Substitutions in a nanobody against a Mesorhizobium DUF982 domain-containing protein

Target sequence: MQRHLPPNAFYPEDLDVLKRVFDVLCRERGCQPGSPDAEATALLLVNLFESGRRTEEELLEAIQTTQAYRKAS

Starting nanobody, numbered sequentially along the chain: QVQLVETGGGLVQPGGSLRLSCTASGFTFSDYAMNWVRQAPGKGLEWLSGISGKNGILSYADSVKGRFTISRDNAKNTLYLQMNSLQPDDTAVYFCARGPGDSNPFDFGIPDYWGQGTQVTVSS

This is the structural model for those sequences.
Amino acid sequence: MQRHLPPNAFYPEDLDVLKRVFDVLCRERGCQPGSPDAEATALLLVNLFESGRRTEEELLEAIQTTQAYRKAS
Amino acid sequence: QVQLVETGGGLVQPGGSLRLSCTASGFTFSDYAMNWVRQAPGKGLEWLSGISGKNGILSYADSVKGRFTISRDNAKNTLYLQMNSLQPDDTAVYFCARGPGDSNPFDFGIPDYWGQGTQVTVSS
Repeated sequence: MQRHLPPNAFYPEDLDVLKRVFDVLCRERGCQPGSPDAEATALLLVNLFESGRRTEEELLEAIQTTQAYRKAS
Repeated sequence: QVQLVETGGGLVQPGGSLRLSCTASGFTFSDYAMNWVRQAPGKGLEWLSGISGKNGILSYADSVKGRFTISRDNAKNTLYLQMNSLQPDDTAVYFCARGPGDSNPFDFGIPDYWGQGTQVTVSS
């Protein structure tokens, strides 16, 4: 739970999860570093994490149903 | 040539505040994650906080959360650390350190370039 931190702030262990999910998604989808698709993926992951999805599995499952990400793939 | 120059250290009483600055040159500042790291006398390096280049993603070590605030001003090529409620255990040399480029906004990485450090001393 990140209620003790400002918005967009994460504990290091949570950043490790987000980093791994981001790498998986961009590798699978071929998004280029710094691209609009990569930035949209990062924003989506932040939003999903802040809404309560905390594990790699939860984040990946949620992403697969998100229309914006599916269109980018 | 990458340069990072820390300023703002000094002597402060327990409970006091300091704001550290780190001025960057020799690279596109906004493309890089940046970190603050400290080294207390006779101790190893302790990572304190990091901030992404563009996305506003932040992280803090447990030891400083709620007391320290990282920020950056990309127009001024400057990284900041606001330190509140300082205690003697915060006495250390504080380093500004460059992380990886902005390829993964959640990756603050292993720093490749470091400043010379600025001394912070918390004592009565």

All structures and effects on binding are computed, not measured.

1. How would you characterise the impact of S103K on the bound state? Prediction: The bound state is essentially unaltered. Serine and lysine at this binder CDR3 position both rest against target P33, and the added charge finds no partner. The starting nanobody remains the incumbent, the best design so far.

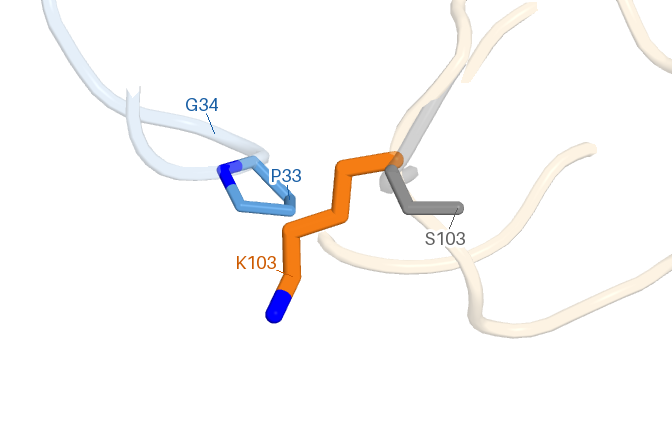
S103K near target P33 and G34, with the old side chain gray, the new one orange and target residues blue. Only one of the repeated predictions is pictured each time, with dashes for its possible hydrogen bonds; the discussion ignores those that don't recur across predictions.

2. Consider G56T/P105F. Does it raise, lower or preserve binding? Prediction: It lowers binding sharply. In the incumbent, CDR2 G56 grazes target N8 and CDR3 P105 lies against target F22. The design cannot be placed reliably. Added bulk or altered loop shape at either position could be responsible.

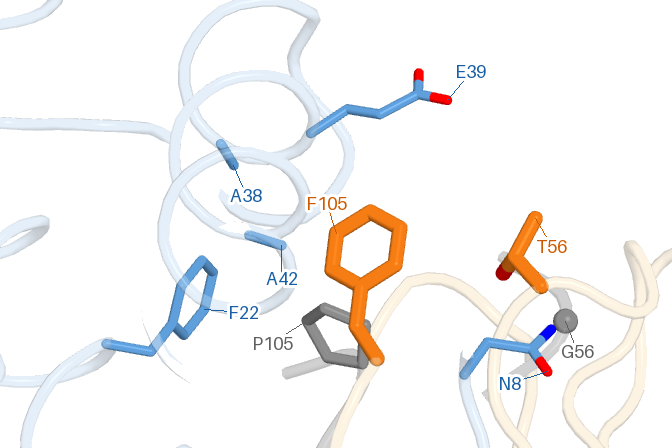
G56T/P105F with target N8, F22, E39 and A42.

3. True or false: S59N/N104K would impair recognition of the target? Prediction: True, severely. Binder S59 hydrogen-bonds to the backbone of target F10, while binder N104 bonds to target D23 and the backbone of target K19. No dependable pose emerges. Lysine may be unwelcome beside target K19, but the two substitutions are not separated.

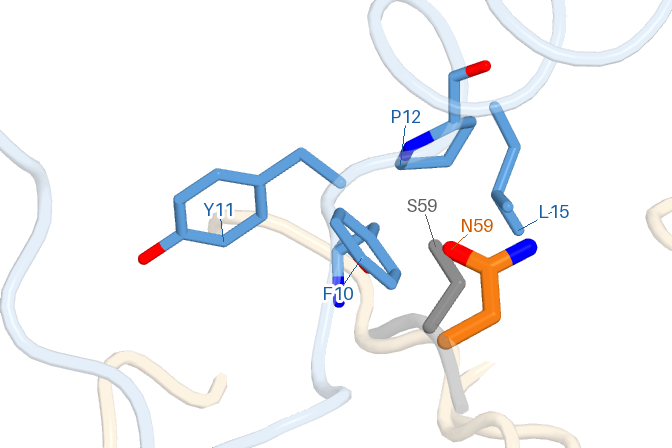
S59N with target F10, Y11, P12 and L15.

4. Could you say whether I57N/N104Q/F108N is favourable for binding? Prediction: No, strongly unfavourable. Binder I57 and F108 cover target F10 and L15 respectively. Polar asparagines probably suit these hydrophobic partners poorly, and glutamine may overreach the hydrogen bonds of binder N104, although the new pose is too uncertain to tell.

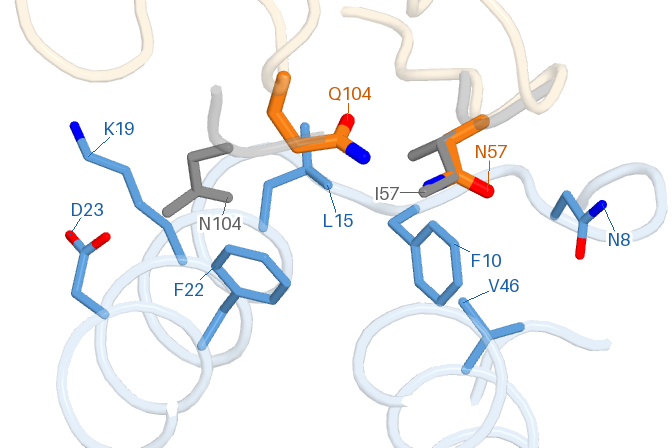
I57N/N104Q laid onto the incumbent's pose, with target F10, K19, F22 and D23.

5. What does P105V do to the interaction with the target? Prediction: It loosens the interaction. The binder's proline sits against target F22, whereas valine only brushes target A42. Losing the aromatic contact, and perhaps proline's restraint on CDR3, is the likely cost.

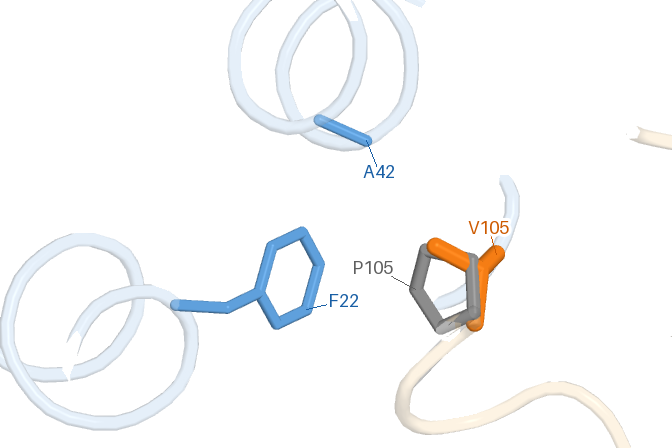
P105V with target F22 and A42.

6. How does F106W/D107Y affect the bound state? Prediction: It is greatly destabilised. Binder F106 nestles among target helix residues L15, L18, K19, F22, A42, L45 and V46, and binder D107 forms a salt bridge with target K19. The design has no credible pose. Tryptophan may be too large for this pocket, and tyrosine cannot supply the charge.

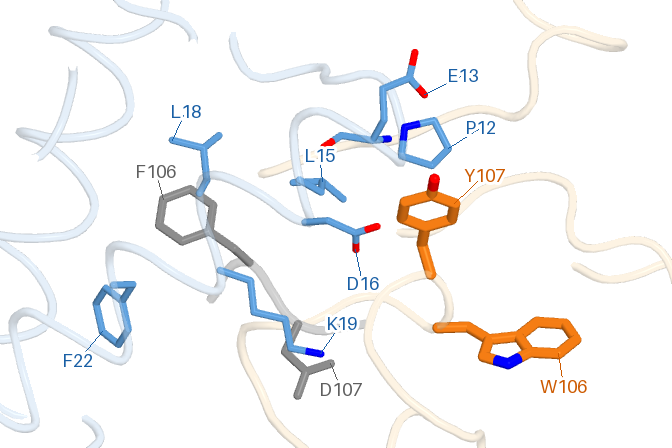
F106W/D107Y laid onto the incumbent's pose, with target L15, L18, K19 and F22.

7. Consider K54R/L58M. Does it raise, lower or preserve binding? Prediction: It raises binding. In CDR2, R54 skims target G34 and E39, where lysine had no steady contact. Binder M58 keeps the backbone hydrogen bonds to target loop residues N8 and F10 and extends its packing from target A9 to N8. Either substitution may help, and both enter the new incumbent.

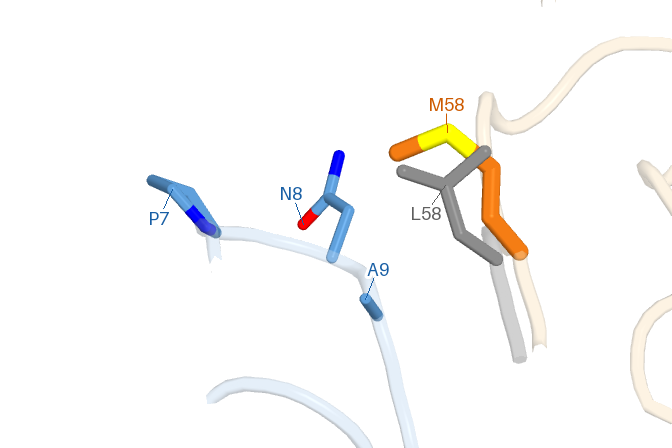
L58M with target P7, N8 and A9.

8. True or false: R54Y/N104V would impair recognition? Prediction: True, and by a wide margin. Binder R54 has only glancing contacts to lose, whereas valine cannot reproduce the side-chain hydrogen bonding of binder N104. That loss is a plausible cause, but no trustworthy pose is available to support it.

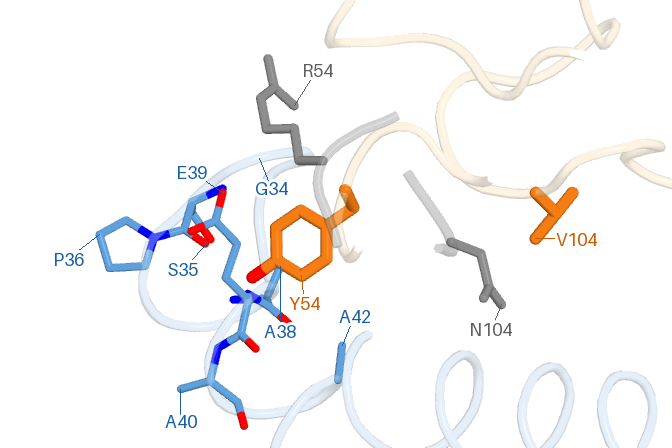
R54Y/N104V laid onto the incumbent's pose, with target G34, E39 and A42.

9. Could you say whether I57N/S103Y/F106Y is favourable for binding? Prediction: No, highly unfavourable. The incumbent's I57 contacts target F10 and V46, its S103 meets target P33, and its F106 fills the pocket. The design's placement is unresolved. An amide at binder 57 or a hydroxyl at 106 may bring costly polarity into hydrophobic surroundings.

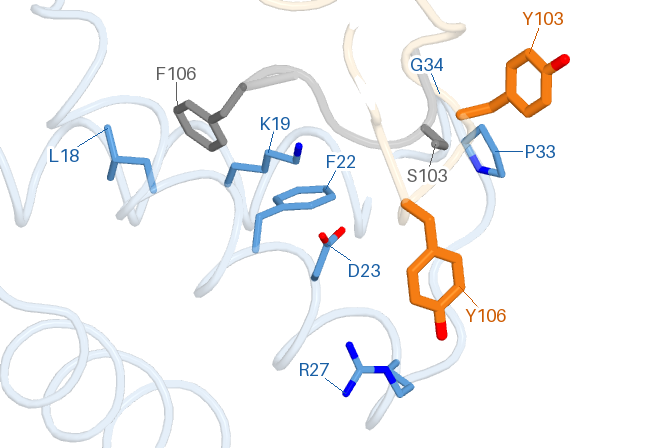
S103Y/F106Y laid onto the incumbent's pose, with target L18, F22 and P33.

10. What does N55L do to the interaction? Prediction: It tightens the interaction. This CDR2 asparagine only grazes target N8, E39 and A42. Leucine settles against target E39, and its backbone hydrogen-bonds to target N8, suggesting that a nonpolar side chain seats the loop better. The design becomes the incumbent.

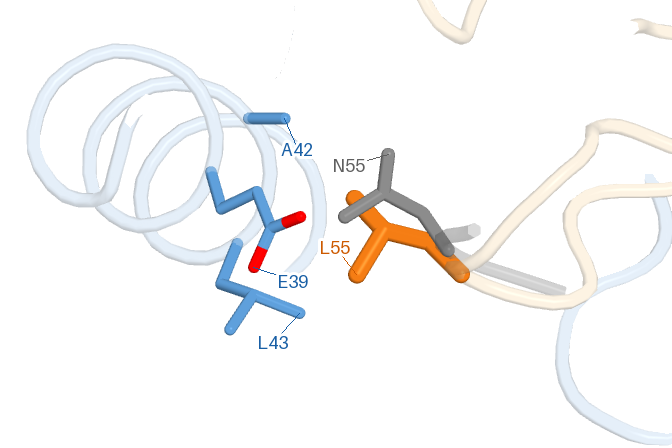
N55L with target E39, A42 and L43.

11. How would you characterise the impact of R54S/P105L on the bound state? Prediction: It is markedly destabilised. Binder S54 gains a hydrogen bond to target E39, and binder I57 reaches target V46. However, binder L105 leaves target F22 for E39 and A42, and binder N104 loses its packing against target K19. As with P105V, removing proline may unsettle CDR3.

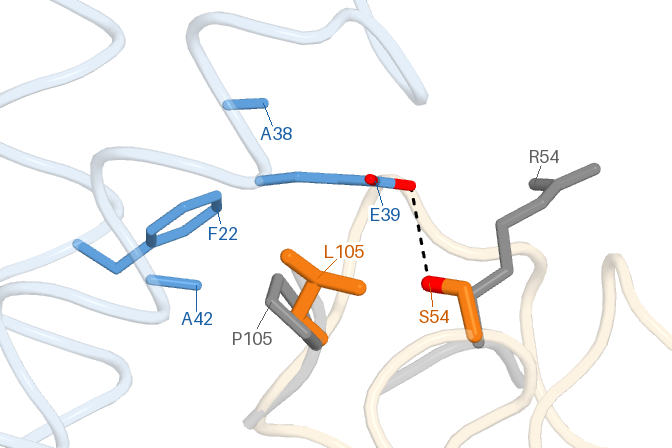
R54S/P105L with target F22, A38, E39 and A42.

12. Consider G56N/S103K. Does it raise, lower or preserve binding? Prediction: It roughly preserves binding. Binder position 56 still brushes target N8, and 103 still meets target P33. Binder S59 loses contact with target L15 at no evident cost. The incumbent stays.

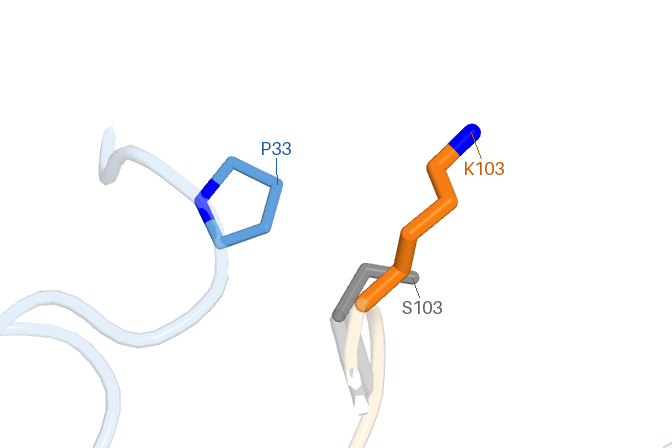
S103K with target P33.

13. True or false: F106L would impair recognition? Prediction: True, drastically. This substitution alone leaves the binder without a reliable pose. Leucine is still hydrophobic, so the pocket between the target helices appears to need the size and flat shape of phenylalanine.

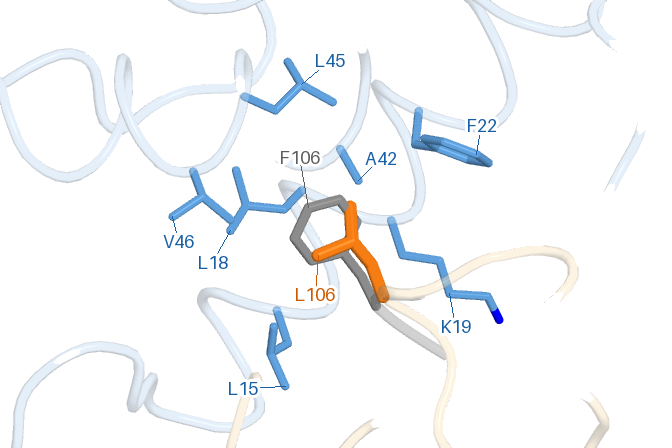
F106L with target L15, L18, F22, L45 and V46.

14. Could you say whether I57V/N104D is favourable for binding? Prediction: No, very unfavourable. Binder V57 retains contact with target F10. Binder D104 gains a salt bridge to target K19 but loses asparagine's hydrogen bonds and its contact with target F22. It also sits near target D23, where repulsion between like charges probably adds to the cost.

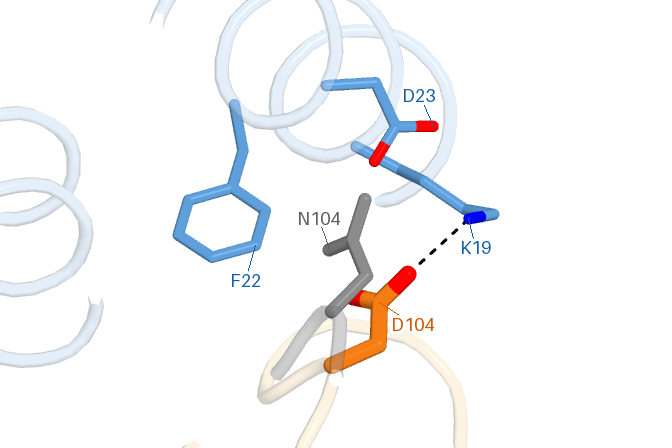
N104D with target K19, F22 and D23.

15. What does A33S/S59G/I110P do to the interaction? Prediction: It tightens the interaction. Binder positions 33 in CDR1 and 110 in CDR3 make no steady target contact before or after. Binder G59 gives up serine's hydrogen bond to target F10, while framework Y60 gains a backbone pairing with that residue. Binder I57 reaches target V46, though binder L55 loses its bond to target N8. Glycine may let the backbones approach, but indirect effects of the other substitutions remain possible. All three join the incumbent.

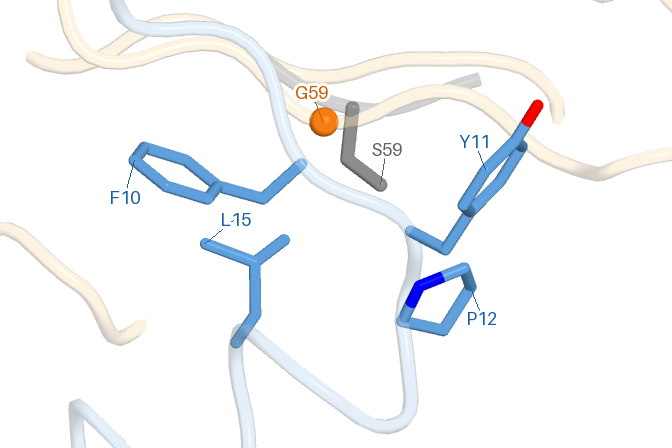
S59G with target F10, Y11, P12 and L15.

16. How does R54Y/M58D affect the bound state? Prediction: It is heavily destabilised. Binder Y54 gains contacts with target G34 and E39, but binder D58 loses the backbone pairing with target N8 and F10. The pose shifts, and binder F106 parts from target L15. New contacts with target L5 and Y11 apparently cannot compensate.

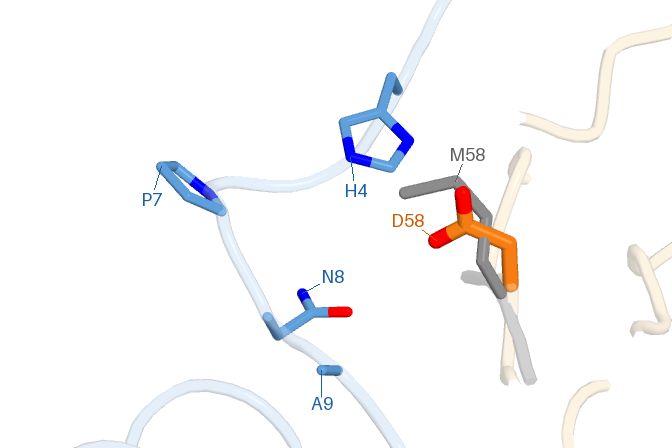
M58D with target H4, P7, N8 and A9.

17. Consider S103D. Does it raise, lower or preserve binding? Prediction: It leaves binding about the same. Aspartate rests on target P33 just as serine and lysine do, so charge seems to matter little here. The incumbent is retained.

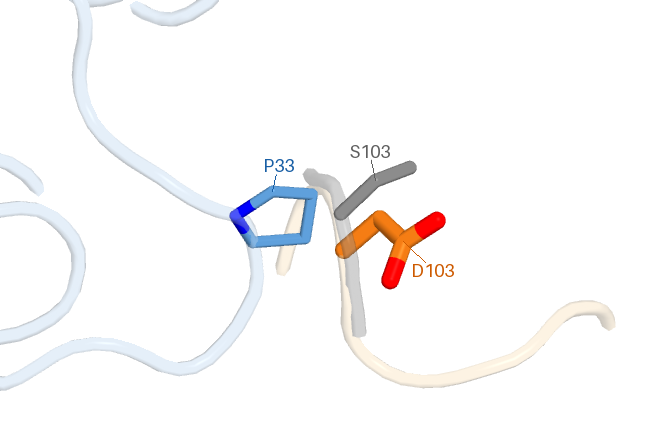
S103D with target P33.

18. True or false: N104F/D107L would impair recognition? Prediction: True, greatly. Hydrophobic side chains replace the binder's polar partners for target K19 and D23, and no convincing pose results. Leaving those charges without their hydrogen bond and salt bridge is a likely reason.

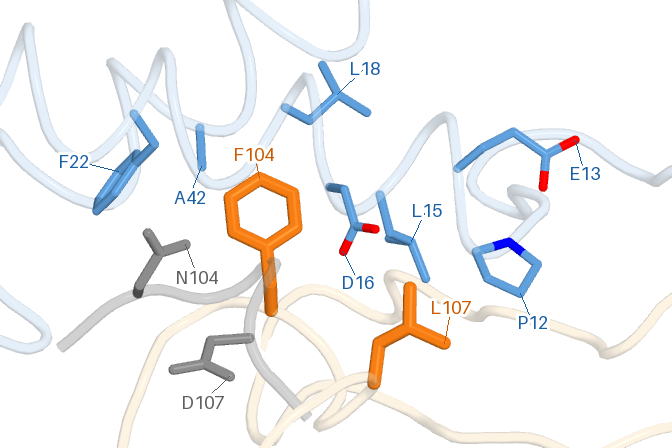
N104F/D107L laid onto the incumbent's pose, with target L15, D16, L18 and F22.

19. Could you say whether S103I is favourable for binding? Prediction: Roughly neutral. Isoleucine keeps the contact with target P33. The salt bridge between binder D107 and target K19 disappears, and the contacts do not explain why this costs so little. The incumbent stands.

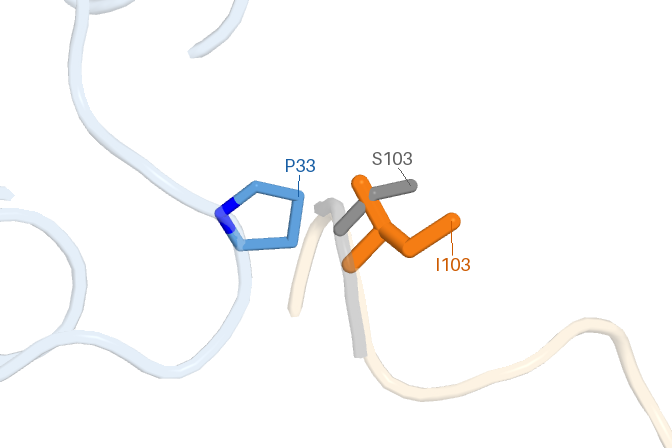
S103I with target P33.

The best overall is design 15, which carries A33S/K54R/N55L/L58M/S59G/I110P and is predicted to bind far better than the starting nanobody, with a confidently modelled interface.

Its sequence: QVQLVETGGGLVQPGGSLRLSCTASGFTFSDYSMNWVRQAPGKGLEWLSGISGRLGIMGYADSVKGRFTISRDNAKNTLYLQMNSLQPDDTAVYFCARGPGDSNPFDFGPPDYWGQGTQVTVSS

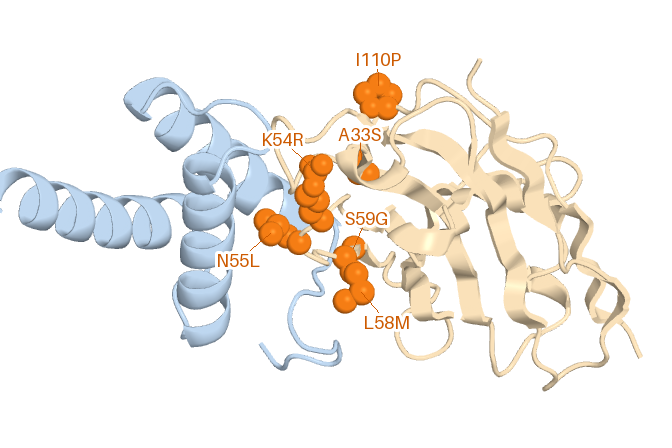
The final complex, with the target pale blue, the binder pale orange and side chains that differ from the start as orange spheres.

What does this target want from a binder? In CDR3, the predictions favour phenylalanine at 106 in the hydrophobic pocket, proline at 105 against target F22, and asparagine at 104 to bond with target D23 and the K19 backbone. Binder D107 and F108 complete this patch at target K19 and L15, although they and N104 are changed only in combinations.

In CDR2, the predictions favour nonpolar side chains: leucine at 55 against target E39 and L43, isoleucine at 57 against target F10 and V46, and methionine at 58. The backbones of binder M58 and framework Y60 pair with the target's N8 to F10 loop. Binder R54 and G59 belong to improved designs, without individual credit.

Binder position 103 tolerates either charge or a branched side chain, with no predicted gain. The predictions argue against resizing F106 or replacing P105 and, less directly, against polar residues at 57 or 58 and any departure from asparagine at 104.